Designing a nanobody against a YCII-related domain-containing protein

The target was a YCII-related domain-containing protein from Nostoc sphaeroides, with this sequence: MSQLFAVVVATVREYYDYKNAHPEHDLNQLAWFREQYEKGTLLCCGPFFPHDGTGLWVIQAENLEAAQAIVNSSPRVRDGMLADSARVVKWEVHIGRDRFESVNR

The starting nanobody, numbered sequentially along its chain, was: QVQLQESGGGLVQAGGSLRLSCTASGRTSGIYVMGWFRQAPGKDREFVAAINLKSGGTDNAGSVKGRFTISRDNAKNTVYLQMNSLKPEDTAVYYCAAVENYDGDDFNYELYWGQGTQVTVSS

The two are predicted to dock like this:
Amino acid sequence: MSQLFAVVVATVREYYDYKNAHPEHDLNQLAWFREQYEKGTLLCCGPFFPHDGTGLWVIQAENLEAAQAIVNSSPRVRDGMLADSARVVKWEVHIGRDRFESVNR
Amino acid sequence: QVQLQESGGGLVQAGGSLRLSCTASGRTSGIYVMGWFRQAPGKDREFVAAINLKSGGTDNAGSVKGRFTISRDNAKNTVYLQMNSLKPEDTAVYYCAAVENYDGDDFNYELYWGQGTQVTVSS
Repeated sequence: MSQLFAVVVATVREYYDYKNAHPEHDLNQLAWFREQYEKGTLLCCGPFFPHDGTGLWVIQAENLEAAQAIVNSSPRVRDGMLADSARVVKWEVHIGRDRFESVNR
Repeated sequence: QVQLQESGGGLVQAGGSLRLSCTASGRTSGIYVMGWFRQAPGKDREFVAAINLKSGGTDNAGSVKGRFTISRDNAKNTVYLQMNSLKPEDTAVYYCAAVENYDGDDFNYELYWGQGTQVTVSS
């Protein structure tokens, strides 16, 4: 049975300079997000406002080890652009999961 | 929206060369990176090359470094992939990709893909 994980992310200080010097980084990262979304392992992601390099990824995995492996496969991690403060935490949604998935207006 | 159209694929003998083109059309003002991926049958998609459209900075995958060169013609909204010294293992469908960025360095990017162009390298 798959579980939900909150991945509280922050980019490192160098991210802006790095992505401008390495055009492949954001290209690879966005391709990775789309791939994980299509597989069903990524449910949603986005930055926090006001924009300060922090954000949230919500992923599905069998357990914490599998969730960490998914996160570690991202270009953000492979290229060293995710800060040490980033955390992968099991997220037990007791109320509202179906509303998120079923809301249509 | 943005549409990407590749051209230039085909059949070539090992050691030969091909030049791929990718032209962006539609609402292109926010595109800041374009690049190429490739996918052989039964294999994962692989990054090939990328170019920053403002600075002109480029990067290539290690497997093609020294053989492939990405370049741009901003007036035509086109990027090129010059592929030299082609090998049978370069056989794949090559996809153009573009990244649009609205105002930040956060997750608010849009990724566009072309339809792909086949490159086949015979021995």

All structures and binding effects here were computed rather than measured, and could be mistaken.

1. The first design carried Ile51Pro in CDR2 and Leu111Pro in CDR3. Ile51 had only grazed target Pro23, while Leu111 lay against the target's helical Leu30 and Ala31. Predicted affinity fell, and the starting nanobody remained the reference. Pro111 reached Leu30 but not Ala31, and the pose shifted. Proline restricts the backbone and cannot donate a backbone hydrogen bond, so either mutation could have been responsible.

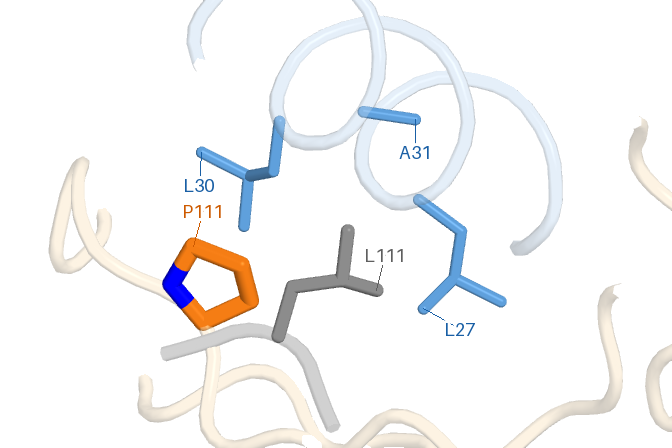
Leu111Pro is shown by target Leu27, Leu30 and Ala31, with the old side chain gray, the new one orange and target residues blue. These views use one predicted model apiece and draw its polar contacts as dashes; only those that persist from model to model count as bonds in the text.

2. Glu110Ile changed a CDR3 residue that only brushed target Leu30. It was predicted to weaken binding and was dropped. Isoleucine made no closer contact, so the contacts did not explain the loss.

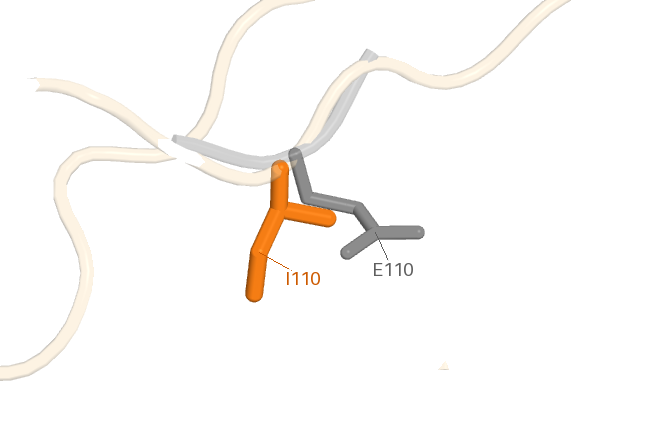
Glu110Ile is shown with no target residue near enough to draw.

3. Gly57Lys in CDR2 was paired with Asp105Tyr in CDR3, replacing residues that had marginal contact with target Pro23 and Tyr16, respectively. Predicted affinity rose, and this design became the reference. Lys57 rested against target Ala21 and Tyr105 against target His51, while binder Asp59 gained a hydrogen bond to the backbone of target Glu24. The larger side chains probably filled unused space, though their contributions could not be separated.

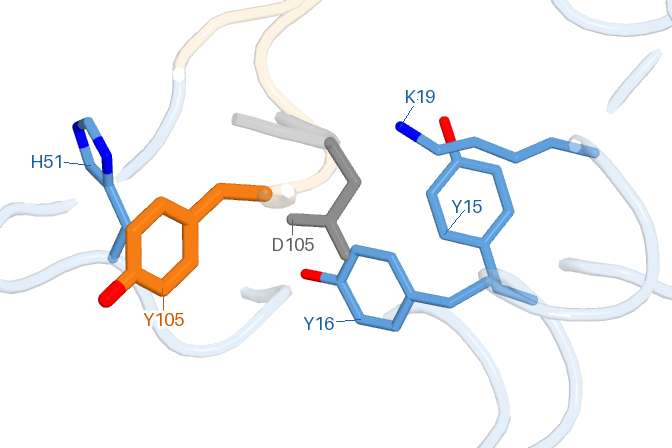
Asp105Tyr is shown among target Tyr15, Tyr16, Lys19 and His51.

4. Gly35Lys and Gly104Tyr replaced a CDR1 glycine that skimmed target Leu27 and a CDR3 glycine with no consistent target contact. Predicted binding was greatly reduced, and the pair was discarded. The complex could not be modelled reliably. Lysine may have been too large beside Leu27, or CDR3 may have needed glycine's flexibility.

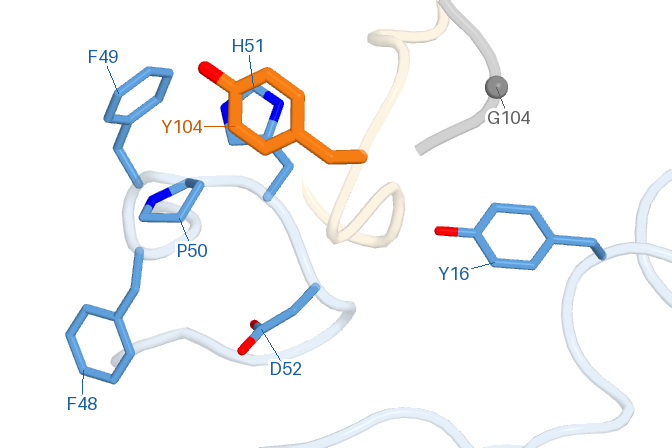
Gly104Tyr, overlaid on the earlier pose, is shown near target Tyr16, Phe48, Phe49, Pro50, His51 and Asp52.

5. Ile51Phe and Lys57Arg both lay in CDR2, where Ile51 grazed target Pro23 and Lys57 leaned on target Ala21. Predicted affinity decreased sharply, and neither was kept. Phe51 gained nothing, Arg57 made only glancing contacts, and binder Asn52 and Asp59 lost their hydrogen bonds to the backbone of target Asn20 and Glu24. Since the charge was conserved, added bulk may have disturbed the loop.

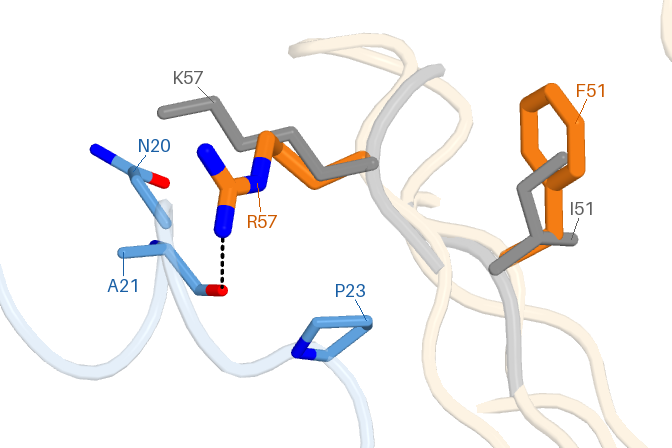
Lys57Arg and Ile51Phe are shown with target Asn20, Ala21 and Pro23.

6. Thr58Gln and Asp59Ile also altered CDR2. Thr58 had brushed target Pro23, while Asp59 contacted target His22, Pro23 and Glu24, bonding to the Glu24 backbone but sitting near its negative side chain. The pair was predicted to be neutral, so the reference stood. Gln58 stayed peripheral, and Ile59 lay against Pro23 and Glu24. Relief of charge repulsion may have offset the lost hydrogen bond.

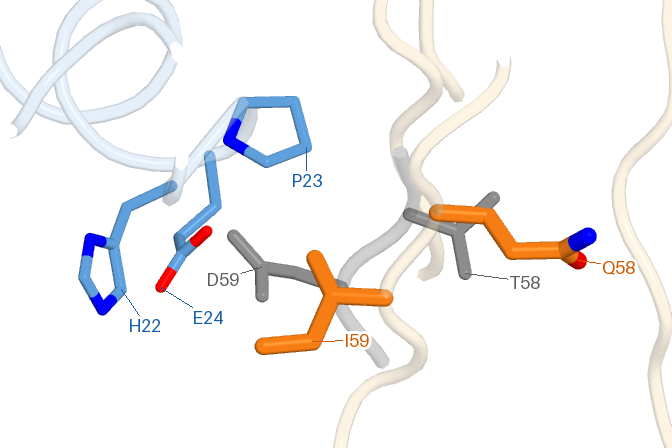
Asp59Ile and Thr58Gln are shown beside target His22, Pro23 and Glu24.

7. Asp59Ile was next combined with Asn52Gly, changing both the contact with target Glu24 and a CDR2 residue hydrogen-bonded to the backbone of target Asn20. Predicted binding was essentially unchanged, and the reference was retained. Both hydrogen bonds disappeared, and in a shifted pose binder Phe107 reached target Thr11 and Gly53, perhaps compensating.

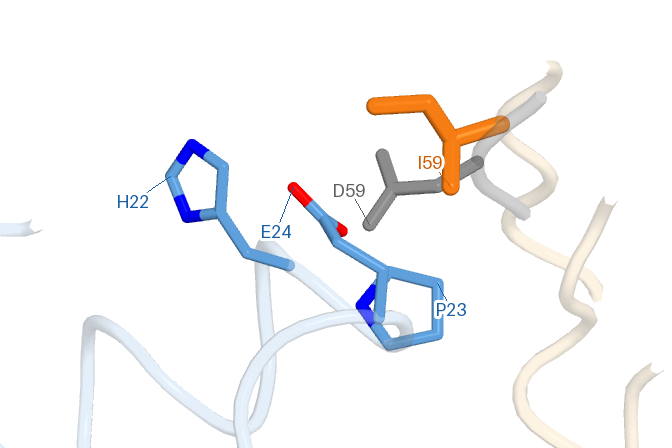
Asp59Ile is shown with target His22, Pro23 and Glu24.

8. Asn101Glu changed a CDR3 residue that lay just within reach of target Lys19. Predicted affinity increased, making this the new reference. Glu101 formed a salt bridge with Lys19, the likely reason, since glutamate supplied both length and a complementary charge. Binder Asp106 also gained contact with target His51, and Phe107 with target Tyr15 and Leu30, although Asp59 lost its hydrogen bond.

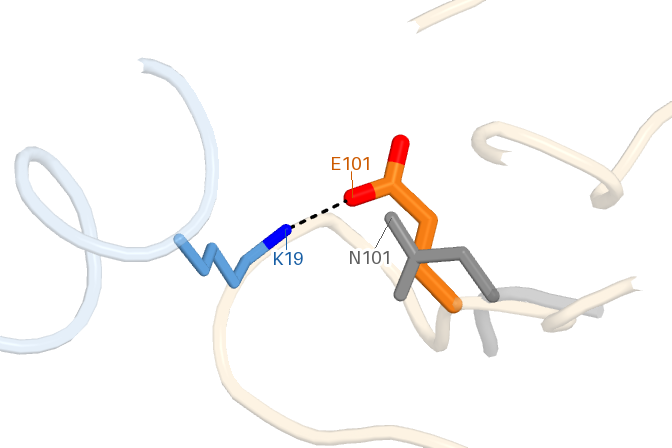
Asn101Glu is shown with target Lys19.

9. Tyr32Gln and Tyr109Met replaced two aromatic residues. In CDR1, Tyr32 lay along target Lys19 and hydrogen-bonded to target Asp26; in CDR3, Tyr109 by now covered target Phe33 and the strand residues Cys45, Gly46 and Pro47. Together the mutations were predicted to be deleterious and were rejected. Gln32 made no lasting contact, and Met109 moved to target Asp26 and Leu30. Losing either ring's contacts could explain the result.

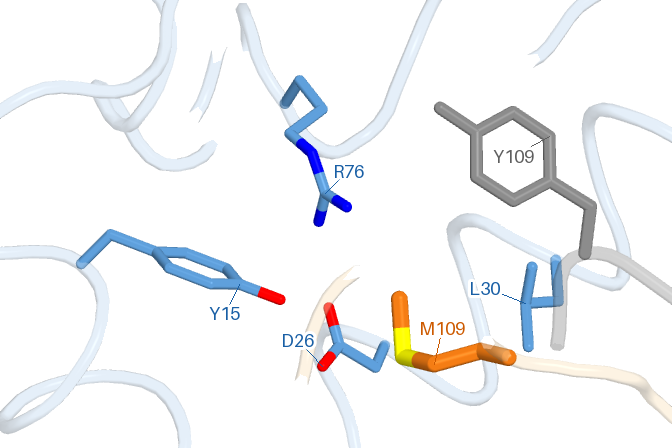
Tyr109Met is shown near target Tyr15, Asp26, Leu30 and Arg76, with the old binder overlaid on the new pose.

10. Tyr109Asp, alone, changed the residue covering target Phe33, Cys45, Gly46 and Pro47. Predicted affinity fell, so tyrosine stayed. Asp109 had no stable contact, and binder Phe107 left target Tyr15 and Leu30 for Pro47. A short, charged side chain was probably a poor substitute for a ring on this largely nonpolar patch.

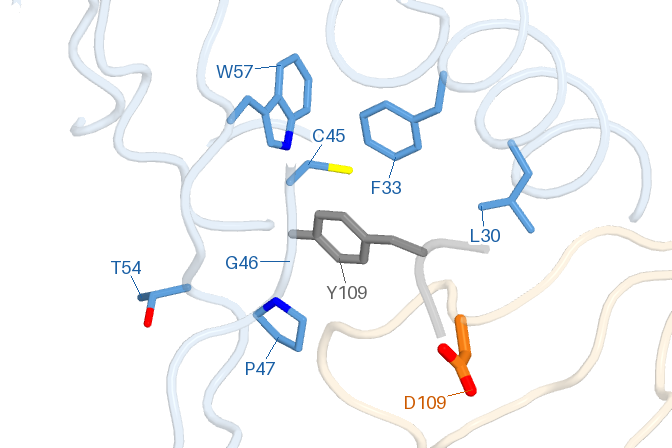
Tyr109Asp is shown with target Leu30, Phe33, Cys45, Gly46, Pro47, Thr54 and Trp57.

11. Asn52Asp and Val99Asp changed the residue bonded to the backbone of target Asn20 and a CDR3 residue nestled against target Asp26, Leu27 and Leu30. The design was predicted to weaken binding and was set aside. Asp52 of the binder lost the hydrogen bond, while Asp99 lost valine's nonpolar contacts and sat near the like charge of Asp26. That mismatch was a plausible cause, though not isolated.

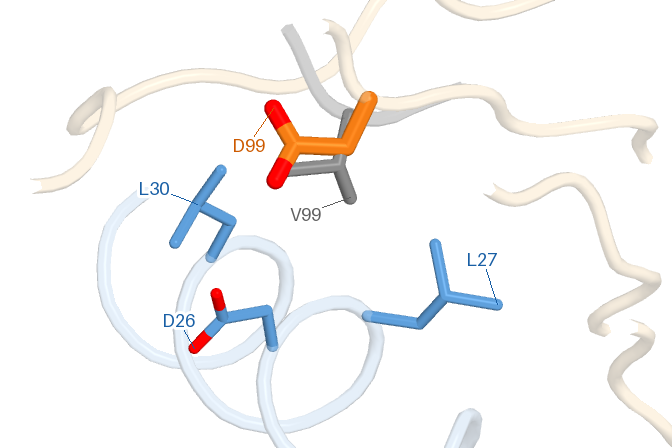
Val99Asp is shown beside target Asp26, Leu27 and Leu30.

12. Thr58Ser removed a methyl group from a residue that grazed target Pro23. The effect was predicted to be neutral, and the reference did not change. Serine was equally marginal, suggesting that this side chain contributed little.

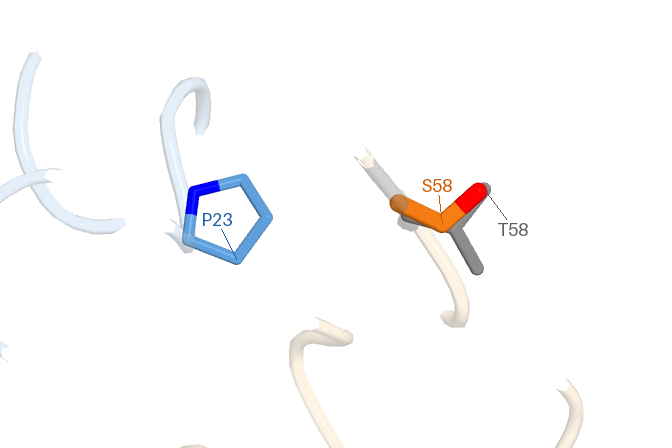
Thr58Ser is shown with target Pro23.

13. Tyr102Phe and Phe107Leu changed CDR3, where Tyr102 rested on target His51 and Phe107 on target Tyr15, Leu30 and Arg76. Predicted binding was improved, and both entered the reference. Phe102 kept the His51 contact without a hydroxyl, and Leu107 settled against target Asp26 and Leu30. Binder Asp106 gained contact with target Pro47 and a hydrogen bond to the backbone of target Asp52. The loop may have seated better, but neither mutation could be credited alone.

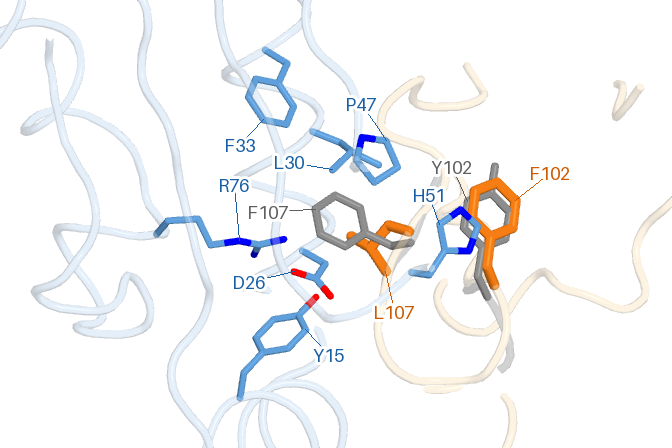
Phe107Leu and Tyr102Phe are shown with target Tyr15, Asp26, Leu30, Phe33, Pro47, His51 and Arg76.

14. Tyr109Asp was tested in this new background, where Tyr109 still covered target Phe33, Cys45, Gly46 and Pro47. Predicted affinity fell steeply, and tyrosine was retained. Asp109 ended up near the negative target Asp26, and binder Asp106 lost its bond to the target Asp52 backbone. Repulsion probably compounded the loss of the ring.

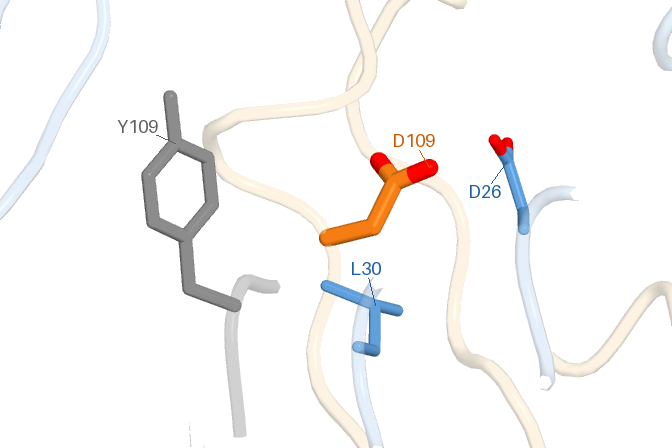
Tyr109Asp is shown near target Asp26 and Leu30, with the old binder overlaid on the new pose.

15. Asp59Ala and Leu107Ala shortened residues that touched target Glu24 and target Asp26 and Leu30, respectively. Predicted binding was about unchanged, leaving the reference in place. Ala59 contacted target Pro23 and Glu24 without a repelling charge, while Ala107 kept only Asp26. A gain at one site may have balanced a loss at the other, or both may have been tolerant.

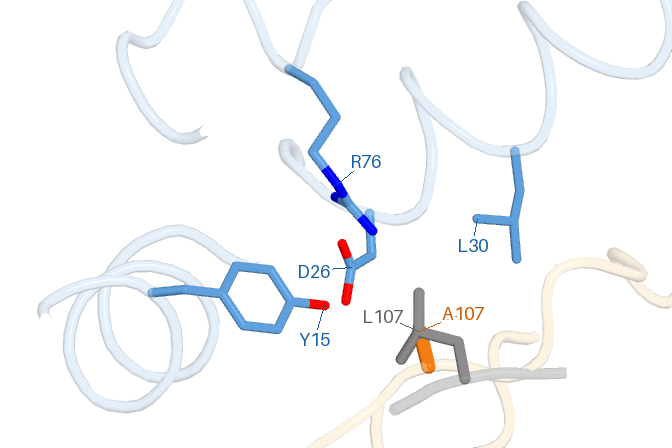
Leu107Ala is shown with target Tyr15, Asp26, Leu30 and Arg76.

16. Tyr32Asn and Tyr109Ile replaced the ring contacting target Lys19 and Asp26 and the ring covering target Phe33 and the Cys45 to Pro47 strand. The pair was predicted to be strongly deleterious and was dropped. Asn32 merely brushed Lys19, Ile109 reached only target Leu30, and binder Phe102 left target His51. As in design 9, a nonpolar replacement at 109 missed tyrosine's patch, although the change at 32 could also have caused the loss.

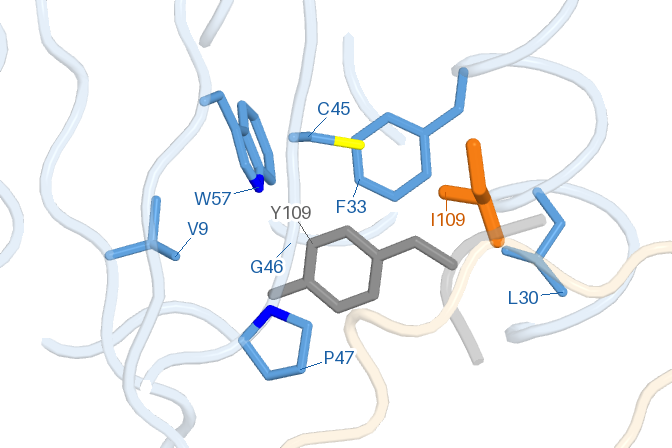
Tyr109Ile is shown with target Val9, Leu30, Phe33, Cys45, Gly46, Pro47 and Trp57.

17. Ser55Gly in CDR2 accompanied Asp106Leu in CDR3. Ser55 had skimmed target Asn20. Asp106 touched target Pro47 and His51 and hydrogen-bonded to the backbone of target Asp52 and Gly53, despite the nearby charge of Asp52. Predicted affinity decreased, and the reference stood. Gly55 made no consistent contact, and Leu106 lay against Asp52 and Gly53 without those bonds, whose loss may have outweighed any relief of repulsion.

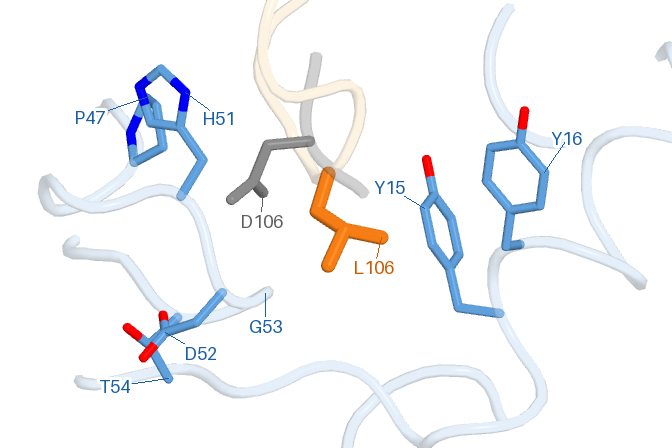
Asp106Leu is shown with target Tyr15, Tyr16, Pro47, His51, Asp52, Gly53 and Thr54.

18. Asp59Ile and Asp106Ser replaced the aspartate beside target Glu24 and the one bonded to the backbone of target Asp52 and Gly53. Predicted binding was reduced, and neither was adopted. Ile59 contacted target Pro23 and Glu24, while Ser106 kept only target His51. Because Asp59Ile had appeared in neutral designs, the lost bonds at 106 were the likelier cause.

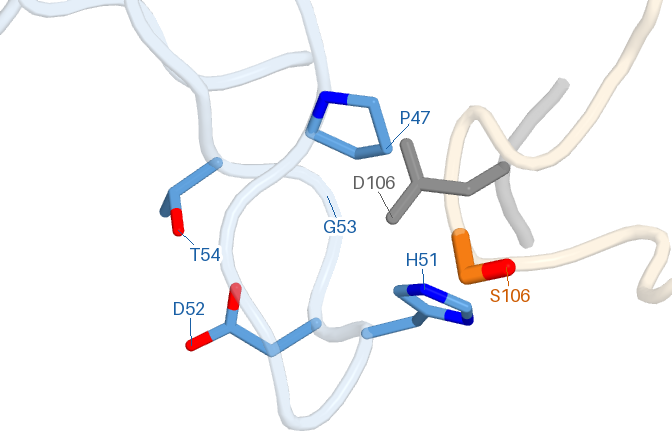
Asp106Ser is shown with target Pro47, His51, Asp52, Gly53 and Thr54.

Design 13 was the best overall, carrying Gly57Lys, Asn101Glu, Tyr102Phe, Asp105Tyr and Phe107Leu. Its predicted affinity was far higher than that of the starting nanobody, and its interface was modelled with confidence.

Its sequence was: QVQLQESGGGLVQAGGSLRLSCTASGRTSGIYVMGWFRQAPGKDREFVAAINLKSGKTDNAGSVKGRFTISRDNAKNTVYLQMNSLKPEDTAVYYCAAVEEFDGYDLNYELYWGQGTQVTVSS

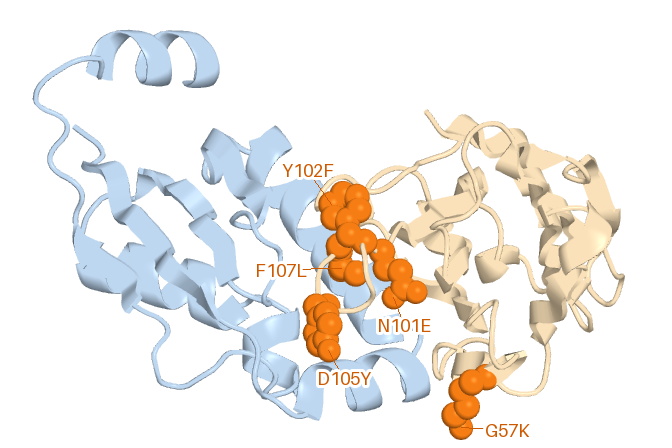
The final complex is shown with the target pale blue, the binder pale orange and the mutated side chains as orange spheres.

The predictions favored a binder that covered the target's helical Leu27, Leu30 and Ala31 with nonpolar side chains, supplied by Val33, Phe37, Phe47, Val99, Leu107 and Leu111. The clearest preferences, from single mutations, were glutamate at binder position 101 to pair with target Lys19, and tyrosine rather than aspartate at 109 over target Phe33, Cys45, Gly46 and Pro47. Paired mutations suggested keeping Tyr32 against target Lys19 and Asp26, and Asp106 for hydrogen bonds to the backbone of target Asp52 and Gly53. The best design also placed Lys57 against target Ala21 and Pro23, and an aromatic ring at 102 against target His51. Binder positions 58 and 59 appeared tolerant.

The predictions argued against negative charge near target Asp26, as with aspartate at binder position 99 or 109, and against isoleucine at 110. Less certainly, since these mutations came in pairs, they disfavored proline at 51 or 111, extra bulk at 51, arginine at 57, and large side chains in place of binder Gly35 or Gly104.